Side-chain recognition between an antibody Fv and a DUF2158 protein

The target was a DUF2158 domain-containing protein from Pseudomonadota, and the binder was an antibody Fv.

Target sequence: MGIAMPTKAQTATENSSTDLPEHFTARIDGKVQHRVGDGPLEDLPIGQEVQVDVAIASMVVSWRSEGQPITTTLAREEFLLYVDDGSITILS

Starting heavy and light chains: VH: QVQLQESGPGLVKPSQTLSLTCSFSGFSLSDPDVVLGWIRQPSGKGLEWLAHIEDDDEKSYNPSLKSRLTISKDTSKNQVSLKITSVTAADTAVYFCARFDAIQMPVESWGQGTLVTVSS VL: DIQMTQSTSSLSASVGDRVTITCRASQSVSLLLNWYQQKPGKAVKLLIYWANRLESGVPSRFSGSGSGTDYTLTISSLQQEDFATYFCQQSLLVPMTFGQGTKLEIK

Predicted structure:
Amino acid sequence: MGIAMPTKAQTATENSSTDLPEHFTARIDGKVQHRVGDGPLEDLPIGQEVQVDVAIASMVVSWRSEGQPITTTLAREEFLLYVDDGSITILS
Amino acid sequence: QVQLQESGPGLVKPSQTLSLTCSFSGFSLSDPDVVLGWIRQPSGKGLEWLAHIEDDDEKSYNPSLKSRLTISKDTSKNQVSLKITSVTAADTAVYFCARFDAIQMPVESWGQGTLVTVSS
Amino acid sequence: DIQMTQSTSSLSASVGDRVTITCRASQSVSLLLNWYQQKPGKAVKLLIYWANRLESGVPSRFSGSGSGTDYTLTISSLQQEDFATYFCQQSLLVPMTFGQGTKLEIK
């Protein structure tokens, strides 16, 4: 069975009243993958606290590694699947 | 090859409803992850996003114009439409049909644009 | 609403020059920043998305950089066909908004 991807992301404004806040923190507790540009698929560091900002069709996930800012995006539905399976834990 | 083509009235009188249609080829509205919308540019001015519609029929509107805008699609005709009610001279612009990336929302493809003039 | 400002409305340059065009957002747009080229009589063309990713078919002399609120489009060696108006656009939040444009003219 492949990854179950939900339908396209909705705008952040349409989901704000029943869903996540526009800005929050989370922790990576399981296998979460992202791609930087057209590079290889890479795992986010387990245990990493991240800032999450809700975008139109995606979640912007950012943190610092050795003082350097790192930013990536996950499709909104993919992010929510990671939350549902415990790979991402919402903190605030 | 993806192509988008706008069709519009050219001239509209104030207080009337402006109707625009976008026809396209190289993809189908039934394809997954198709997002279409409308952007306009008044003469010599900047670009203004108006609305978009997603493959699951979710709609987003520019809040400054939302009460006057209606976006819709007709899958059988492979067309997307925009209506703007109660037009004024401020609605005179070139109107572009646009296809957006479904995740990060850049405009991947633009139509050539169609000029609509609001004049009595 | 996120305001996008291109502080230079017109820029003169010669073929072969390195050109930079800047774009500032009123709040962080988190790399959801796109660049477009507009020429009279032609469809608008996507050049750069996600701040620094080159759209397929766009010449490699175009590049993007920046983060947070400050972004730059660079043309490394200007060609005759590059004289156009360039717009930045944020796709983080509704309403999606564009910079006012920078017209690149022959010096």
């Amino acid at each position: 069975m492949g990854i179950a991807m939900p339908t396209k992301a909705q705008t952040a404004t349409e989901n704000s009243s029943t869903d996540l806040p526009e800005h929050f923190t989370a922790r990576i507790d399981g296998k979460v993958q992202h791609r930087v540009g057209d590079g290889p698929l890479e795992d986010l560091p387990i245990g990493q606290e991240v800032q999450v900002d809700v975008a139109i069709a995606s979640m912007v996930v950012s943190w610092r590694s050795e003082g350097q800012p790192i930013t990536t995006t996950l499709a909104r539905e993919e992010f929510l699947l990671y939350v549902d399976d415990g790979s991402i834990t919402i903190l605030s | 090859q993806v192509q988008l083509q706008e069709s519009g009235p050219g001239l509209v009188k104030p207080s009337q409803t402006l109707s625009l249609t976008c026809s396209f080829s190289g993809f189908s509205l039934s394809d997954p992850d198709v997002v279409l919308g409308w952007i306009r540019q008044p003469s010599g001015k900047g670009l203004e996003w108006l609305a978009h519609i997603e493959d699951d029929d979710e709609k987003s509107y520019n809040p400054s114009l939302k009460s006057r805008l209606t976006i819709s699609k007709d899958t059988s005709k492979n067309q997307v439409s925009l209506k703007i009610t109660s037009v004024t001279a401020a609605d005179t612009a070139v109107y572009f049909c646009a296809r957006f990336d479904a995740i990060q929302m850049p405009v991947e493809s633009w139509g050539q644009g169609t000029l609509v003039t609001v004049s009595s | 609403d996120i305001q996008m400002t291109q502080s230079t409305s017109s820029l003169s340059a010669s073929v072969g020059d390195r050109v930079t065009i800047t774009c500032r957002a009123s709040q962080s747009v988190s790399l959801l920043l796109n660049w477009y080229q507009q020429k009279p009589g032609k469809a608008v063309k996507l050049l750069i998305y996600w701040a620094n990713r080159l759209e397929s078919g766009v010449p490699s002399r175009f590049s993007g950089s920046g983060s947070g609120t400050d972004y730059t489009l660079t043309i490394s060696s200007l060609q005759q066909e590059d004289f156009a108006t360039y717009f930045c656009q944020q796709s983080l939040l509704v309403p999606m908004t564009f910079g006012q444009g920078t017209k690149l003219e022959i010096k």

The site lay largely on strands of the target, taking in D53 to A55, S58, V60 and T71 to A75. Loops supplied I56, A57 and V36 to D38, and a helix added E77. Binder residues are marked heavy or light, and numbering is sequential along each chain. All structures and binding effects described here were predicted by computation, and none is an experimental finding.

The first round tried heavy I103V+M105F on the starting design. Once these changes were made, the predicted interaction was undermined. In the parent, the best design so far, heavy I103 had rested on target A75 and heavy M105 on target I56. The variant could not be placed reliably, so the cause remained unclear, and the parent was kept.

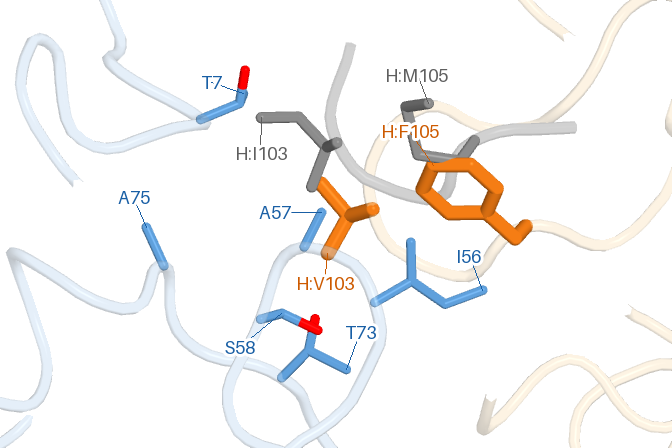
Heavy I103V+M105F near target I56 and A75, with old side chains gray, new ones orange and target residues blue. These views use one predicted model apiece and draw its polar contacts as dashes; the text counts only contacts that most of the models share.

In the presence of light S30K+V94L, modelled binding appeared greatly enhanced. Light S30 had touched target V60; the longer, positively charged lysine kept that contact and reached target D53 to form a salt bridge. Light L94 lay against target I56, as valine had. The charge pair offered a likely explanation, although the leucine may have contributed. Both changes were carried forward.

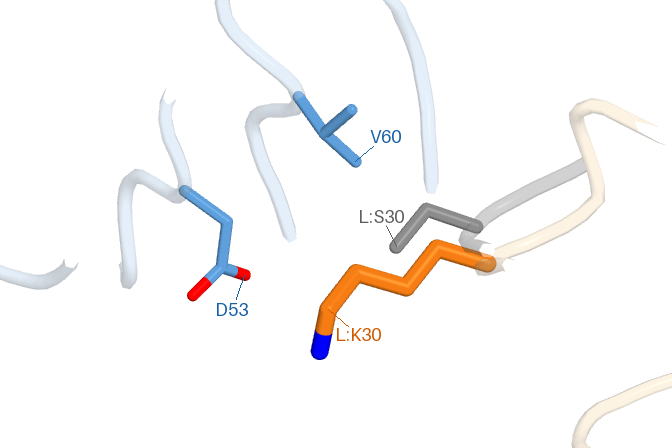
Light S30K with target D53 and V60.

Predicted affinity after light W50N+R53F was about the same, and the parent stood. Light W50 had covered target V36, T71 and T72, whereas asparagine only grazed T73. Phenylalanine at light 53 kept the contact with target V36 and added G37, while light L32 met target V60. These gains may have offset the loss of the tryptophan ring.

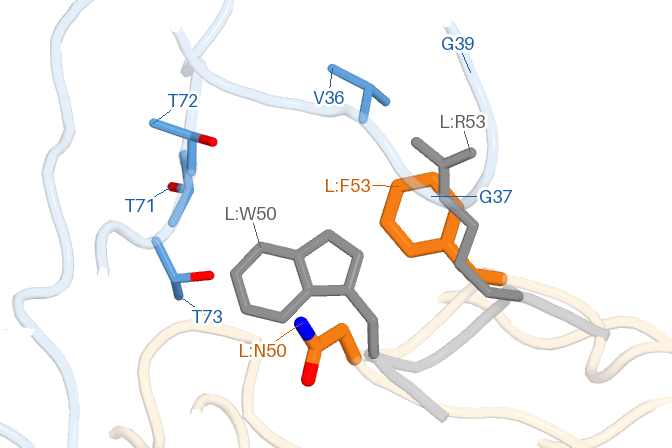
Light W50N+R53F with target V36, G37 and T71 to T73.

Once heavy D56F + light Y49D was introduced, the computed interaction stayed near that of the parent, which was retained. The heavy change removed a negative charge near target E77, but phenylalanine found no lasting contact. The binder shifted, light 49 lost target G37, light R53 took it up, and light W50 left target V36. Relief of repulsion may have balanced lost packing.

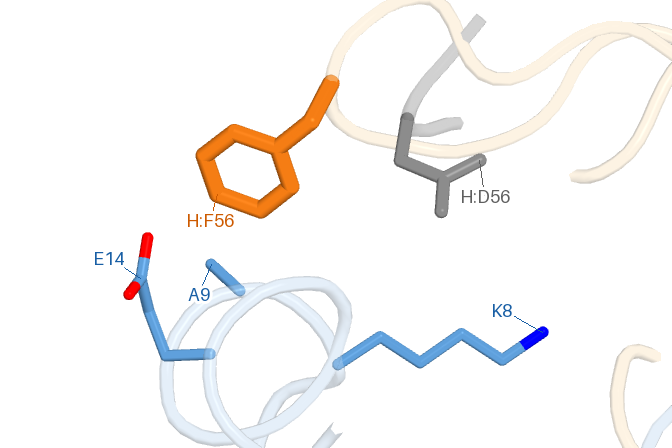
Heavy D56F with target K8, A9 and E14.

With heavy D33M+V35A present, predicted binding appeared sharply diminished, and the pair was dropped. Heavy D33 had hydrogen-bonded to the backbone of target K8, whereas methionine merely brushed P6. Light Y49 also lost target G37. Heavy 35 had no stable contact in either form, so the missing hydrogen bond or an indirect effect on loop support may have been responsible.

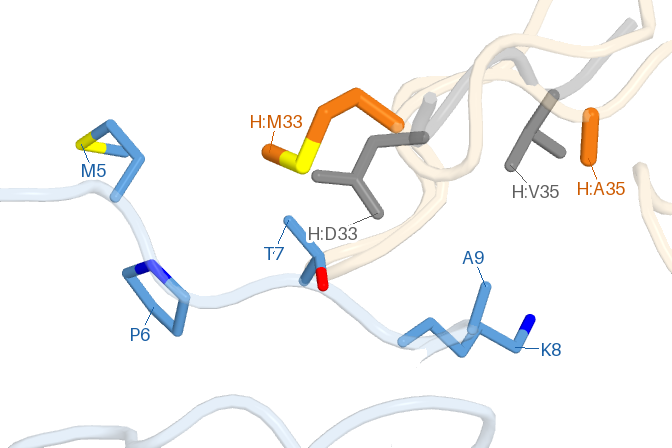
Heavy D33M+V35A with target P6 and K8.

Computed affinity after light R53L+L92F+M96V improved, and this variant became the parent. Light L53 touched target V36 as arginine had, while light V96 gave up most of methionine's contact with target I56. Light F92 preserved both the packing on target A55 and the backbone-to-backbone hydrogen bond with I56, and its broader side chain extended to D53. That added surface was a plausible source of the gain, though the round did not isolate it.

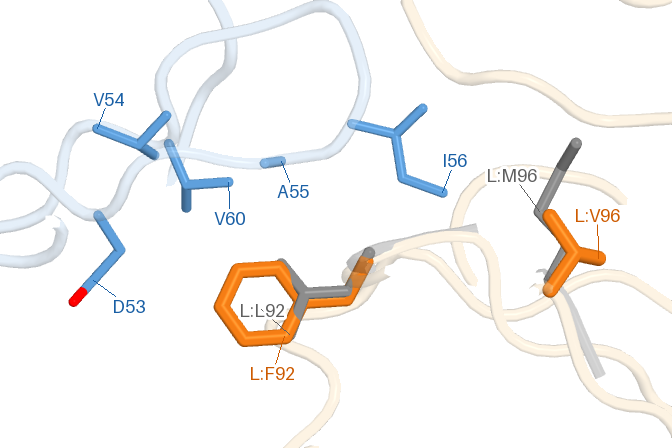
Light L92F+M96V with target D53, A55 and I56.

Once light K30S+L31K was made, the modelled interaction was severely undermined. Serine at light 30 still reached target V60 but forfeited the salt bridge to D53. Lysine at light 31 scarcely met target T71, where leucine had packed. A positive charge one position along was apparently no substitute, and the parent stayed.

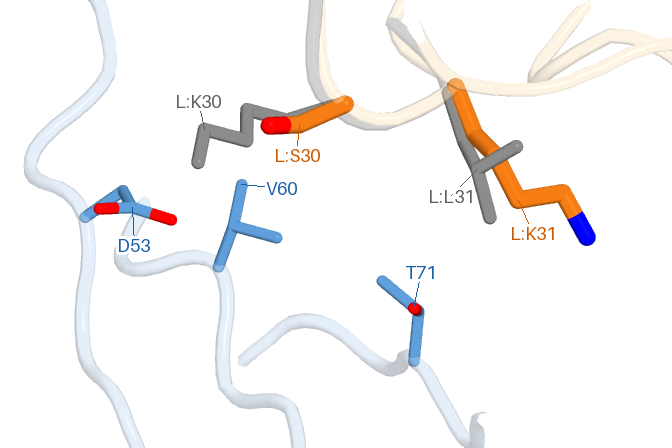
Light K30S+L31K with target D53, V60 and T71, the old binder overlaid on the new pose.

In the presence of light S91M+L93I+L94V, predicted binding appeared much diminished, and the changes were discarded. Light 91 remained at the fringe of target I56, light 93 lost a faint contact with V54, and light 94 still lay against I56. These small differences did not explain so large a loss.

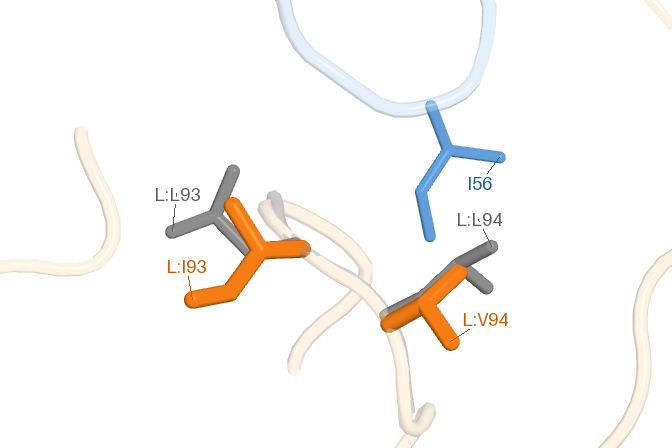
Light L93I+L94V with target I56, the old binder overlaid on the new pose.

Expected affinity after light L31Q+F92D was greatly reduced, leaving the parent in place. Light L31 had packed against target T71, and light F92 against D53 and A55. No dependable pose emerged for the variant. Both replacements were polar, and aspartate would presumably have been repelled by target D53.

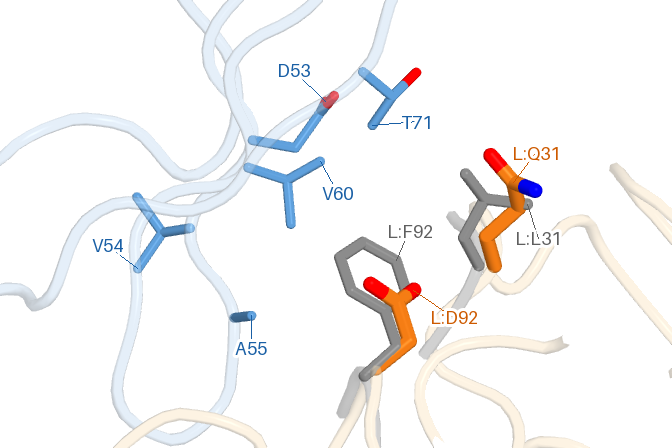
Light L31Q+F92D with target D53, A55 and T71, the variant overlaid on the parent's pose.

Once heavy A102L + light L53F was introduced, the predicted interaction was much weaker, and neither change was kept. Heavy 102 only skimmed target A57 before and after, while light F53 held target V36 and added G37. The contacts gave no clear reason for the decline.

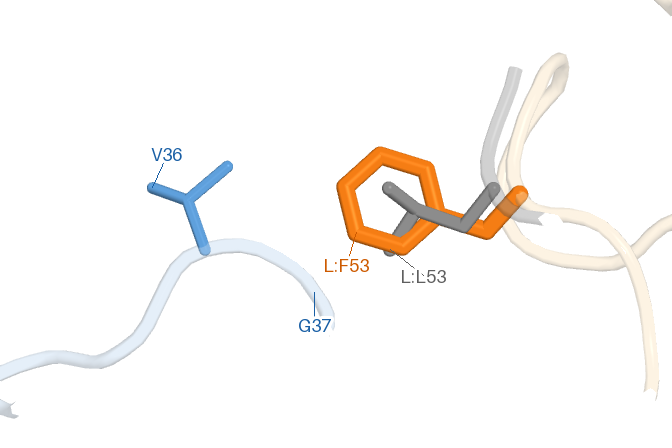
Light L53F with target V36 and G37.

With heavy I103L + light K30N present, computed binding appeared diminished, so the parent remained. Heavy 103 rested on target A75 with either side chain. Asparagine at light 30, shorter than lysine and uncharged, kept target V60 but lost D53, making the broken salt bridge the likelier cause.

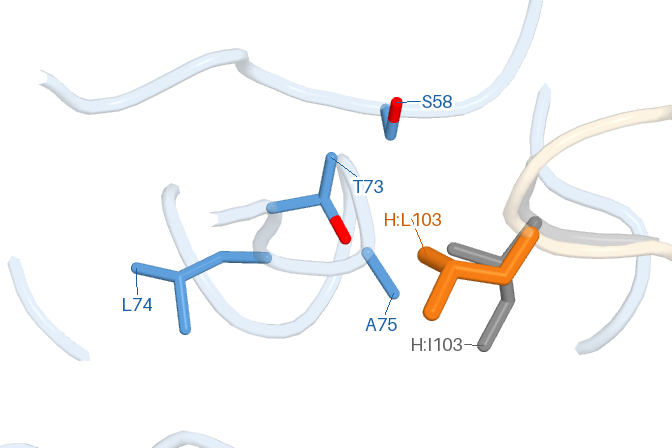
Heavy I103L with target T73 and A75, the old binder overlaid on the new pose.

Modelled affinity after light S91T+F92Y improved, and both changes passed into the parent. Light T91, like serine, made only glancing contact with target I56. Light Y92 retained the packing on target D53 and A55 and the backbone bond to I56. Heavy D56 came near the like charge of target E77, hardly an advantage. The changes added a methyl and a hydroxyl group, but no new contact accounted for the gain.

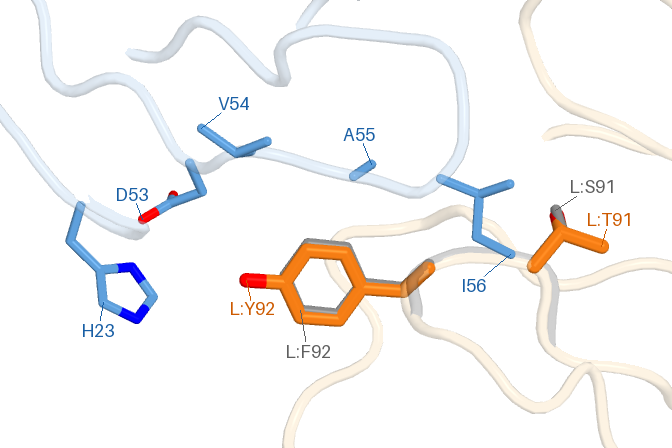
Light S91T+F92Y with target D53, A55 and I56, the old binder overlaid on the new pose.

Once light Y92L+L93N+L94V was made, the computed interaction was strongly undermined, and the variant was set aside. The pose moved, although light 93 still grazed target V54 and I56, and light 94 still met I56. Leucine at light 92 kept target A55 and the backbone bond but no longer reached D53, suggesting that loss of the ring contributed.

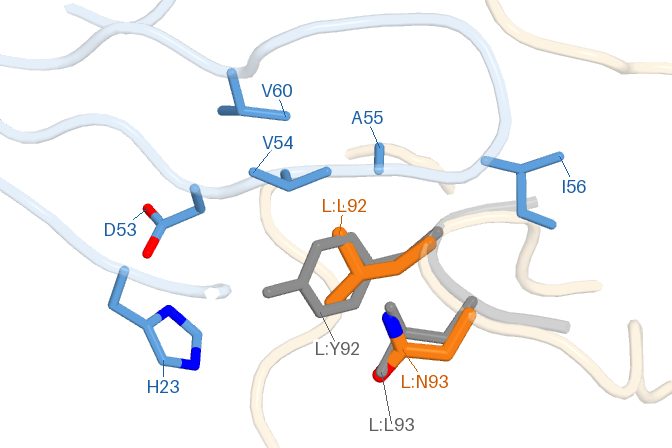
Light Y92L+L93N with target D53 to I56.

In the presence of light L31T+Y92H, predicted binding appeared far weaker, and the parent was retained. Threonine at light 31 lost most of leucine's contact with target T71. Histidine at light 92 held target A55 and the backbone bond but let go of D53. Both replacements may have been too small to cover the same surface.

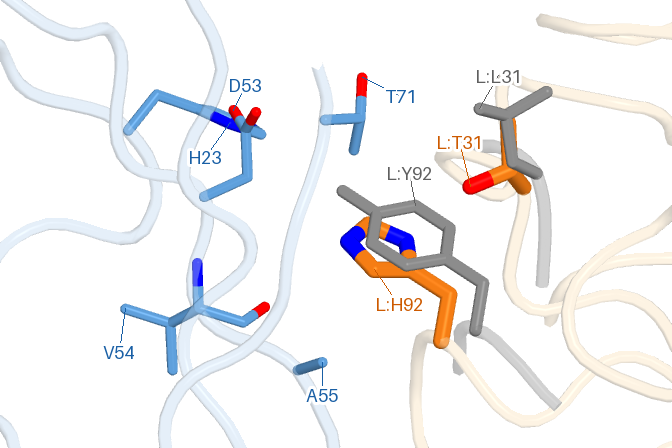
Light L31T+Y92H with target D53, A55 and T71.

Expected affinity after light K30S+Y49R+Y92L fell steeply, and the changes were rejected. Light 30 and light 92 both lost target D53, while keeping V60 and A55 respectively. Arginine at light 49 did not maintain tyrosine's contact with target G37, and heavy M105 parted from target A57. The double withdrawal from D53 probably mattered, though its share could not be separated.

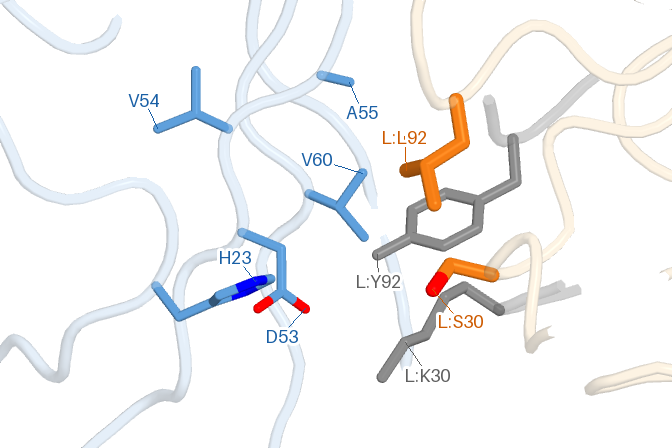
Light K30S+Y92L with target D53, A55 and V60.

The best design overall came from the twelfth round and carried light S30K+R53L+S91T+L92Y+V94L+M96V relative to the start, with the heavy chain unaltered. It was predicted to bind far better than the starting design, and its interface was modelled with confidence.

Final heavy and light chains: VH: QVQLQESGPGLVKPSQTLSLTCSFSGFSLSDPDVVLGWIRQPSGKGLEWLAHIEDDDEKSYNPSLKSRLTISKDTSKNQVSLKITSVTAADTAVYFCARFDAIQMPVESWGQGTLVTVSS VL: DIQMTQSTSSLSASVGDRVTITCRASQSVKLLLNWYQQKPGKAVKLLIYWANLLESGVPSRFSGSGSGTDYTLTISSLQQEDFATYFCQQTYLLPVTFGQGTKLEIK

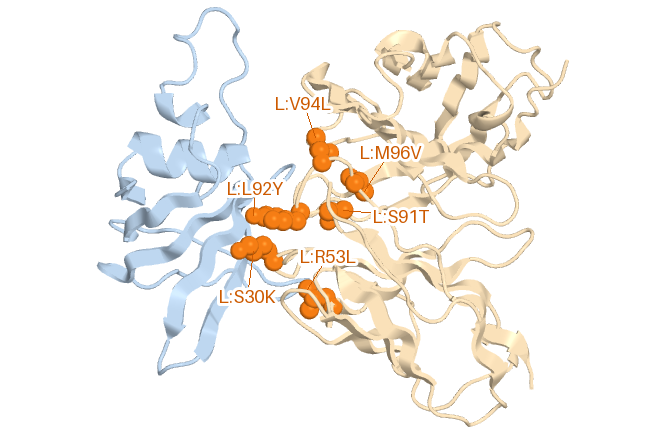
The whole final complex, with the target pale blue, the binder pale orange and side chains that differ from the start as orange spheres.

The predictions favored a binder that engaged target D53 through both a lysine salt bridge from light 30 and a large aromatic ring at light 92, best as tyrosine alongside light T91. Target I56 took nonpolar packing from light L94 and heavy M105, together with a backbone hydrogen bond from light 92. Along target T71 to A75, light L31, light W50 and heavy I103 supplied hydrophobic surface, and heavy Q104 hydrogen-bonded to T73. Light Y49 and L53 covered target G37 and V36, although light 49 and 50 each tolerated replacement in one pairing.

Because every round combined changes, these preferences remained inferences. The predictions disfavored variants with short neutral residues at light 30, polar or charged residues at light 31, smaller or acidic residues at light 92, or a return to valine at light 94. They also favored leaving heavy D33, V35, A102, I103 and M105 as they were.